# Mutating a nanobody against an isochorismatase family protein

A cysteine on a β-strand sat at the heart of the site on this target, an isochorismatase family protein from Coprobacillus cateniformis, or possibly one domain of it. All structures and outcomes here were computed by prediction, and none was measured in an assay.

Target sequence: MLVYHLQTVIEKHYPNSFYETNLHHKLIESEITELVVCGMMTHIYIDTTVRAAKDYGYQITLISDGCATKDLEWNGVTLPATLIQNVYMASLNKKFANVILSSEIV

Starting nanobody: QVQLVESGGGSVQAGGSLRLSCAASGQTSDILIMGWFRQAPGKEREGVAALFTFTGGAYYADSVKGRFTVSLDNAKNTVYLQMNSLKPEDTALYYCAAILGGFIVSAGRFEFDYWGQGTQVTVSA

The predicted pose of the binder on its target:
Amino acid sequence: MLVYHLQTVIEKHYPNSFYETNLHHKLIESEITELVVCGMMTHIYIDTTVRAAKDYGYQITLISDGCATKDLEWNGVTLPATLIQNVYMASLNKKFANVILSSEIV
Amino acid sequence: QVQLVESGGGSVQAGGSLRLSCAASGQTSDILIMGWFRQAPGKEREGVAALFTFTGGAYYADSVKGRFTVSLDNAKNTVYLQMNSLKPEDTALYYCAAILGGFIVSAGRFEFDYWGQGTQVTVSA
């Protein structure tokens, strides 16, 4: 099995890696239709990028234990990072991405 | 920028064990994935194991599952590959590699940016 990434090619200013970047154009030039996504943070950069990639028509594999997030605060309540991670993975799975564990990478 | 230095290679009889080390220096807090690769004579380099440093998630090639374990010592910025039940077909030059960054969007496979010099593992029948 071989591993790719494109993180160092794209300068971005927003959480969505496609927004105001040349990422989609570069992927089209290389005839790429399938993406593997991992990194930080699950609740913003990963979430926005996966949803945008699905809207462009990519097939996305999301590595759940290759993503991490942090505790969030809302109305004085601390939401634990593990809960946030699980909620976002559940929300993205099937509808937007095929969510797998790193142990399931082929 | 990171620098990777492997150690722990050597010769062992089939059924034996070795532990490889990969010491990282430089911008080590930026490392997202640490990987182990190997290249046997006459073969292409292949991925052996990988570790997602922030979560501890681990990947193993089918040929080494159950025999090899990857782990991280954050205090020393060192990744280990524990190789048990070694077979002659495990003979290869083993490389440590790293990907830096906060997140990855990849076209089906990850390319590693930083590589060590390699350490030889030889398993005799």

Numbering runs sequentially along each chain, without an antibody scheme. At the start, the binder's CDR3 paired its backbone with target V36, C38 and M40, while CDR2 lay against C38, the loop around D65 and the helix holding S102.

## 1. L32K and I104F

Binder L32, in CDR1, rested on target G39, while I104, in CDR3, packed against C38 and shared a backbone hydrogen bond with it. Compared with the starting design, the pair produced much looser predicted binding. No reliable pose emerged. Either the new charge or the bulky ring may have fitted poorly beside the strand.

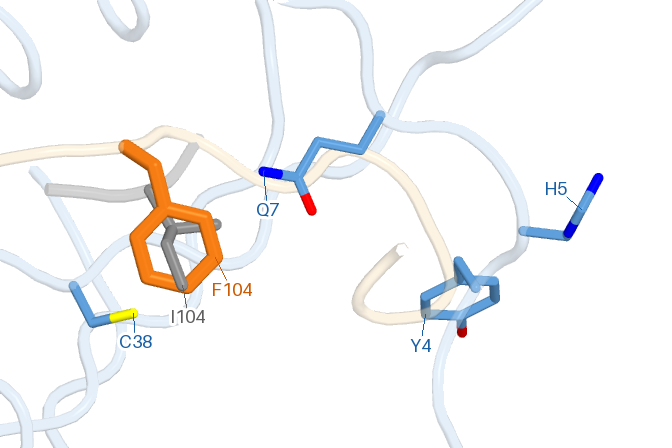
Binder I104F near target Y4, H5, Q7 and C38, with the old side chain gray, the new one orange and target residues blue. Dashes in these pictures mark polar contacts in a single prediction; the text goes by what most predictions agree on, which may be fewer bonds.

## 2. S106A

Binder S106, in CDR3, made a backbone hydrogen bond with target V36. Once it became alanine, the binder was predicted to grip more tightly than the running best, and S106A was carried forward. The backbone bond remained, so the contacts did not explain the gain. A methyl group may suit this largely nonpolar strand better than a hydroxyl, which is costly to bury unpaired.

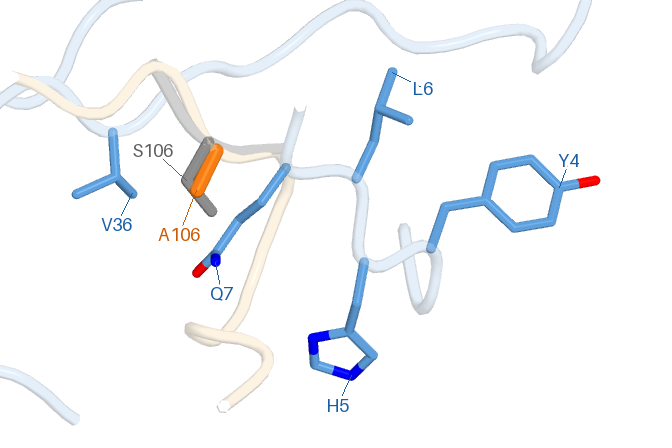
S106A near target Y4, H5, L6 and V36.

## 3. G57N

Binder G57, in CDR2, only grazed target D65 and S102. Judged against the running best, G57N conferred diminished predicted binding. The mutant could not be placed with confidence. Glycine may have been needed for its small size or its unusual backbone freedom.

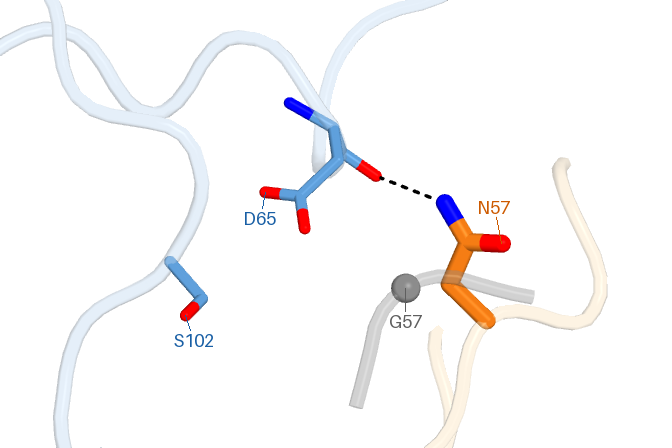
G57N beside target D65 and S102.

## 4. F103T and F110Y

In CDR3, binder F103 lay against target K12, S17 and G39, and F110 against V36 and C38. Relative to the running best, these mutations greatly weakened the predicted association. No dependable pose was found. Threonine gave up nonpolar surface and tyrosine added a hydroxyl at a hydrophobic patch, and either could have been responsible.

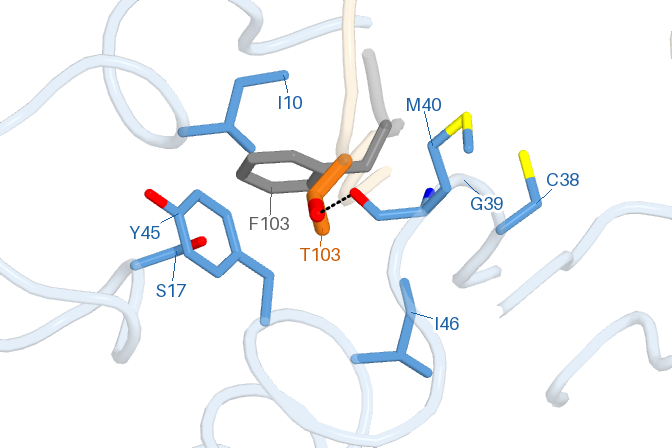
F103T among target S17, G39, Y45 and I46.

## 5. V105S

Binder V105, in CDR3, packed against target L35. In comparison to the running best, the binder carrying V105S showed a large loss of predicted affinity. Its pose was uncertain. Valine favors extended strands and offers leucine a nonpolar partner, and serine probably fell short on both.

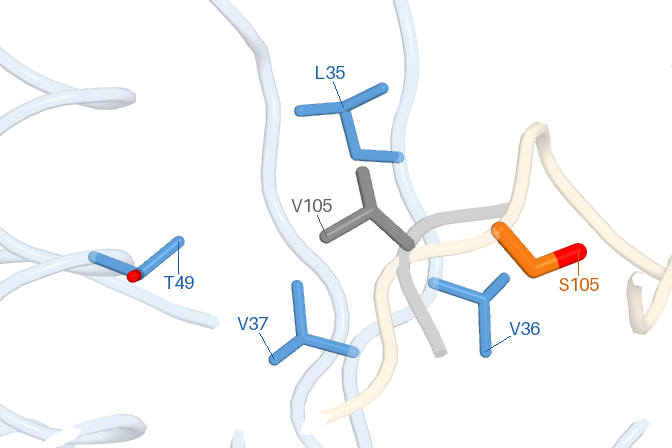
V105S near target L35, V36, V37 and T49.

## 6. T55K

Binder T55, in CDR2, packed on target D65 and hydrogen-bonded to its backbone. Predicted affinity with T55K was compromised relative to the running best. Lysine still touched D65, and binder A106 gained contact with target H5, but the hydrogen bond disappeared. A positive charge near the aspartate apparently could not replace a short, well-placed polar group.

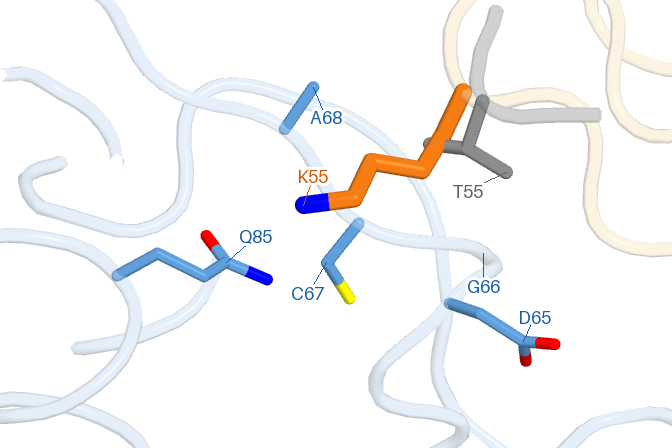
T55K beside target D65, G66, C67 and A68.

## 7. F103W and I104S

Binder F103 touched target K12, S17 and G39, and I104 both packed and paired with C38. Compared with the running best, the two mutations produced looser predicted binding. Tryptophan lay against target Y45 instead, while serine kept the backbone bond to C38 but lost the packing. The larger ring or the reduced cover over the cysteine could explain the decline.

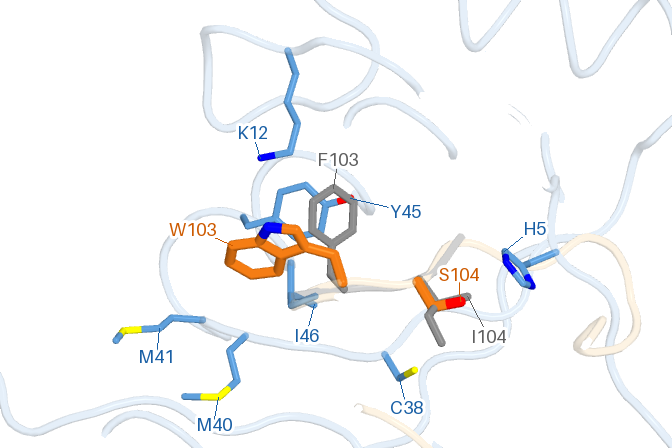
F103W and I104S near target K12, C38, M40 and Y45.

## 8. F52L and F103R

Binder F52, in CDR2, spanned target C38, I63, G66, S102 and I105, while F103 lay on K12, S17 and G39. With both mutations made, the binder was expected to grip far more loosely than the running best. No trustworthy pose resulted. Leucine may have underfilled the space left by F52, or arginine may have been unwelcome near target K12.

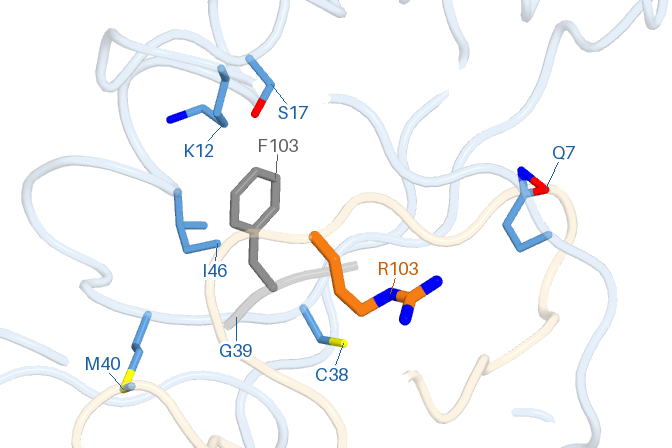
F103R near target K12, S17, G39 and M40.

## 9. I33L and F103I

Binder I33, in CDR1, brushed target C38, and F103 still rested on K12, S17 and G39. Judged against the running best, the pair conferred improved predicted binding, and both were kept. L33 had no lasting target contact, and binder F52 lost touch with target I105. I103 settled against target V37, I46 and T49, a largely nonpolar patch suited to a branched aliphatic side chain. That was a plausible source of the gain, though neither mutation was tested alone.

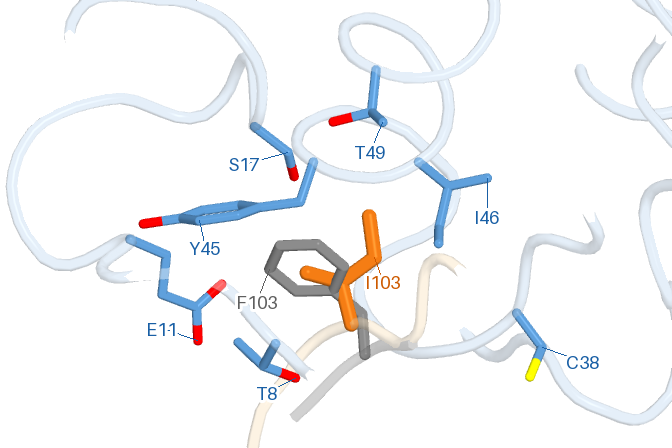
F103I among target S17, Y45, I46 and T49.

## 10. T55R

Binder T55 still packed on target D65 and bonded to its backbone. Relative to the running best, T55R weakened the predicted association. Arginine reached past D65 to bond with the backbone of target C67 and touch A68 and Q85, while binder F54 gained contact with G66, C67 and A68. As with lysine, the bond to D65 was lost, suggesting that it mattered more than the added contacts.

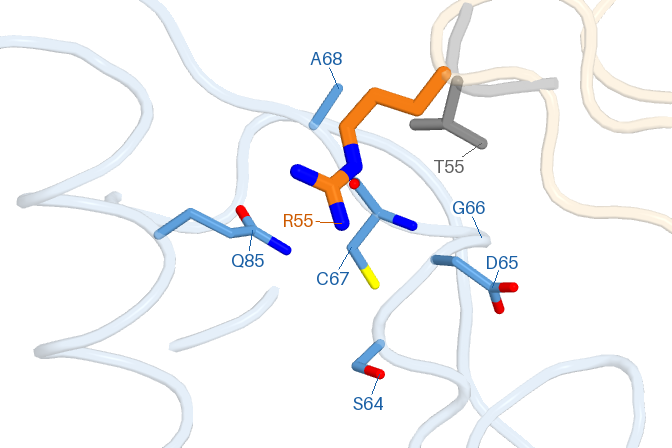
T55R near target D65, C67, A68 and Q85.

## 11. A58S and D113M

Binder A58, in CDR2, hydrogen-bonded through its backbone to target S102, while D113, in CDR3, no longer had a stable target contact. In comparison to the running best, this mutant showed a gain in predicted affinity, and both mutations were retained. S58 kept the bond, and M113 just reached target V9. The pose shifted, bringing binder Y59 onto target S102 and E111 onto Q7, and taking I99 off H5. The shift or the removal of a charge may have helped, but the two mutations' effects were not separable.

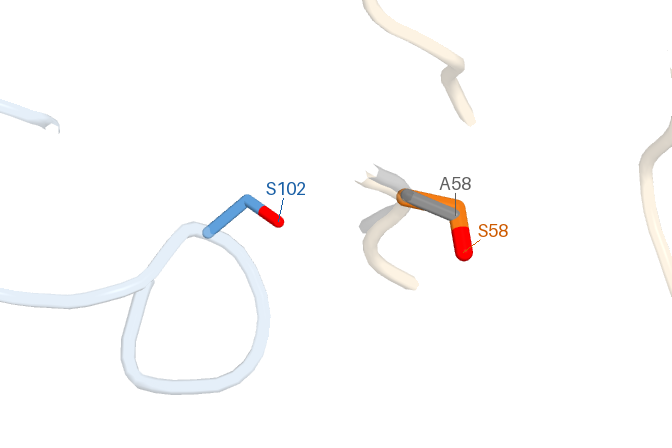
A58S beside target S102.

## 12. F54S and E111W

Binder F54, in CDR2, packed on target M40. E111, in CDR3, touched target H5 and Q7 and bonded to Q7 through its backbone. Predicted affinity for this mutant was severely compromised relative to the running best. Serine only skimmed M40 and A68, while tryptophan lay along V3, Y4 and H5 and bonded to the V3 backbone. Losing the ring against methionine or the bond to Q7 may have outweighed these new contacts.

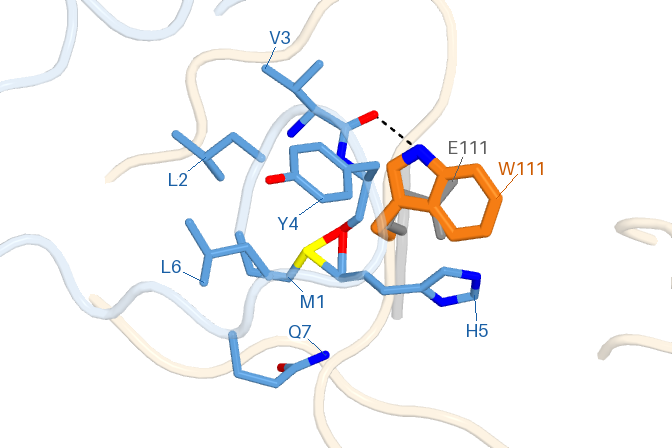
E111W near target V3, Y4, H5 and Q7.

## 13. G57A

Binder G57 remained in faint contact with target D65 and S102. Compared with the running best, G57A produced looser predicted binding. Alanine pressed on D65, and neighboring binder S58 lost its backbone bond to S102. Taken with G57N, this suggested that even a small side chain disturbs this stretch of CDR2.

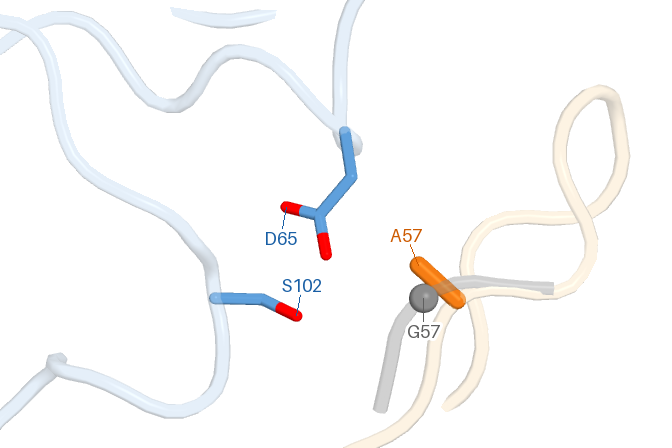
G57A beside target D65 and S102.

## 14. L32N and L100P

Binder L32 rested on target G39, while L100, in CDR3, had no persistent target contact. Once both were mutated, the binder was predicted to grip more tightly than the running best, and the pair was carried forward. N32 lightly touched C38 and G39, and P100 packed on target Y4. Binder T55 gained contact with G66, C67 and A68, while I103 left T49 and E111 stopped packing on Q7. Proline stacks well on aromatic rings and may have stiffened the loop, although asparagine could also have contributed.

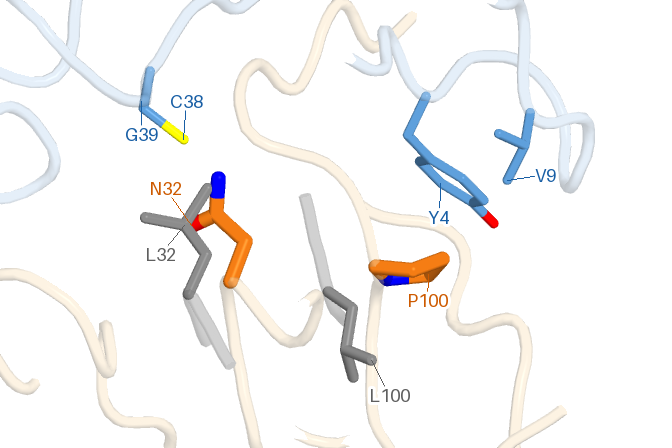
L32N and L100P near target Y4, V9, C38 and G39.

## 15. S58A and I104V

Binder S58 bonded through its backbone to target S102, and I104 packed on Y4 and C38 while pairing with the C38 backbone. Judged against the running best, these mutations conferred diminished predicted binding. Valine kept the same contacts, but A58 lost the bond and scarcely reached S102. Alanine had made that bond in earlier designs, so the smaller valine may have shared the blame.

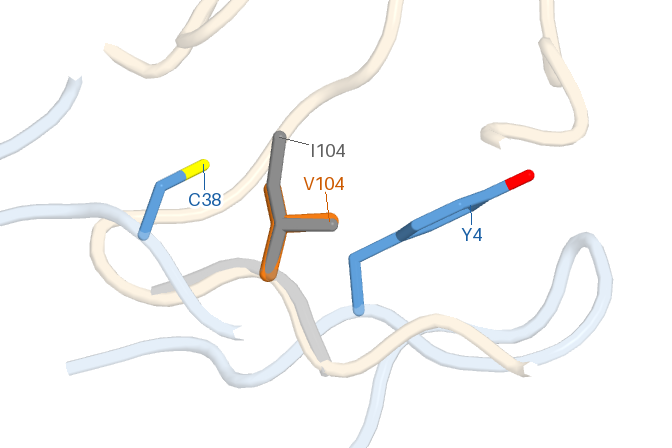
I104V beside target Y4 and C38.

## 16. F52M and E111T

Binder F52 packed on target C38, I63, G66 and S102, and the backbone of E111 now bonded to Y4. Relative to the running best, the pair sharply weakened the predicted association. No convincing pose was obtained. Flexible methionine may have been a poor substitute for a flat ring, but F52M, like F52L, came with a second mutation.

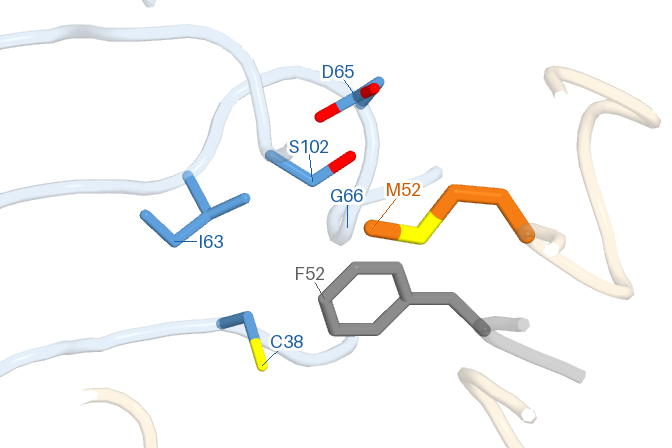
F52M among target C38, I63, G66 and S102.

## 17. I99P and I103F

In CDR3, binder I99 packed on target Y4, while I103 touched Y45 and I46 and paired its backbone with L2 and Y4. In comparison to the running best, this mutant showed a large loss of predicted affinity. The pose could not be settled. A proline directly before P100 may have distorted the loop, or phenylalanine may no longer have fitted.

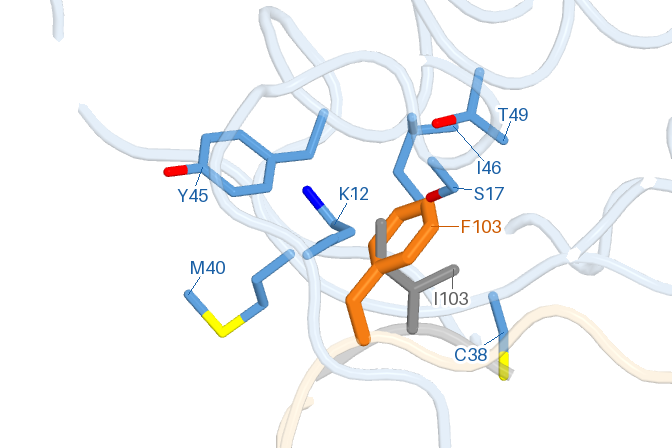
I103F near target K12, M40, Y45 and I46.

## What the predictions favor

Mutant 14 was the overall best, carrying L32N, I33L, A58S, L100P, F103I, S106A and D113M. Its predicted binding was far better than the starting design's, with a moderately confident interface.

Final sequence: QVQLVESGGGSVQAGGSLRLSCAASGQTSDINLMGWFRQAPGKEREGVAALFTFTGGSYYADSVKGRFTVSLDNAKNTVYLQMNSLKPEDTALYYCAAIPGGIIVAAGRFEFMYWGQGTQVTVSA

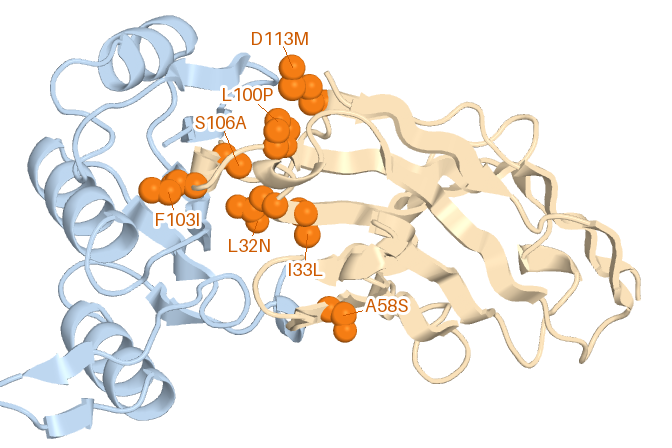
The final complex, with the target pale blue, the binder pale orange and side chains that differ from the start as orange spheres.

The predictions favor a CDR3 whose residues 102 to 106 pair their backbone with target L2, Y4, V36, C38 and M40 and carry nonpolar side chains. Single mutations supported valine over serine at binder 105, against target L35, and alanine over serine at 106. Paired mutations pointed less firmly to isoleucine at 103 and 104, proline at 100 against target Y4, and phenylalanine at 110 over V36 and C38.

In CDR2, they favor threonine at 55, bonded to the target's D65 backbone, and glycine at 57. More tentatively, they favor phenylalanines at 52 and 54, covering target C38, I63 and M40, and a backbone bond from 58 to S102. They argue against long basic residues at 55, a side chain at 57, and polar substitutions along the nonpolar stretch of CDR3.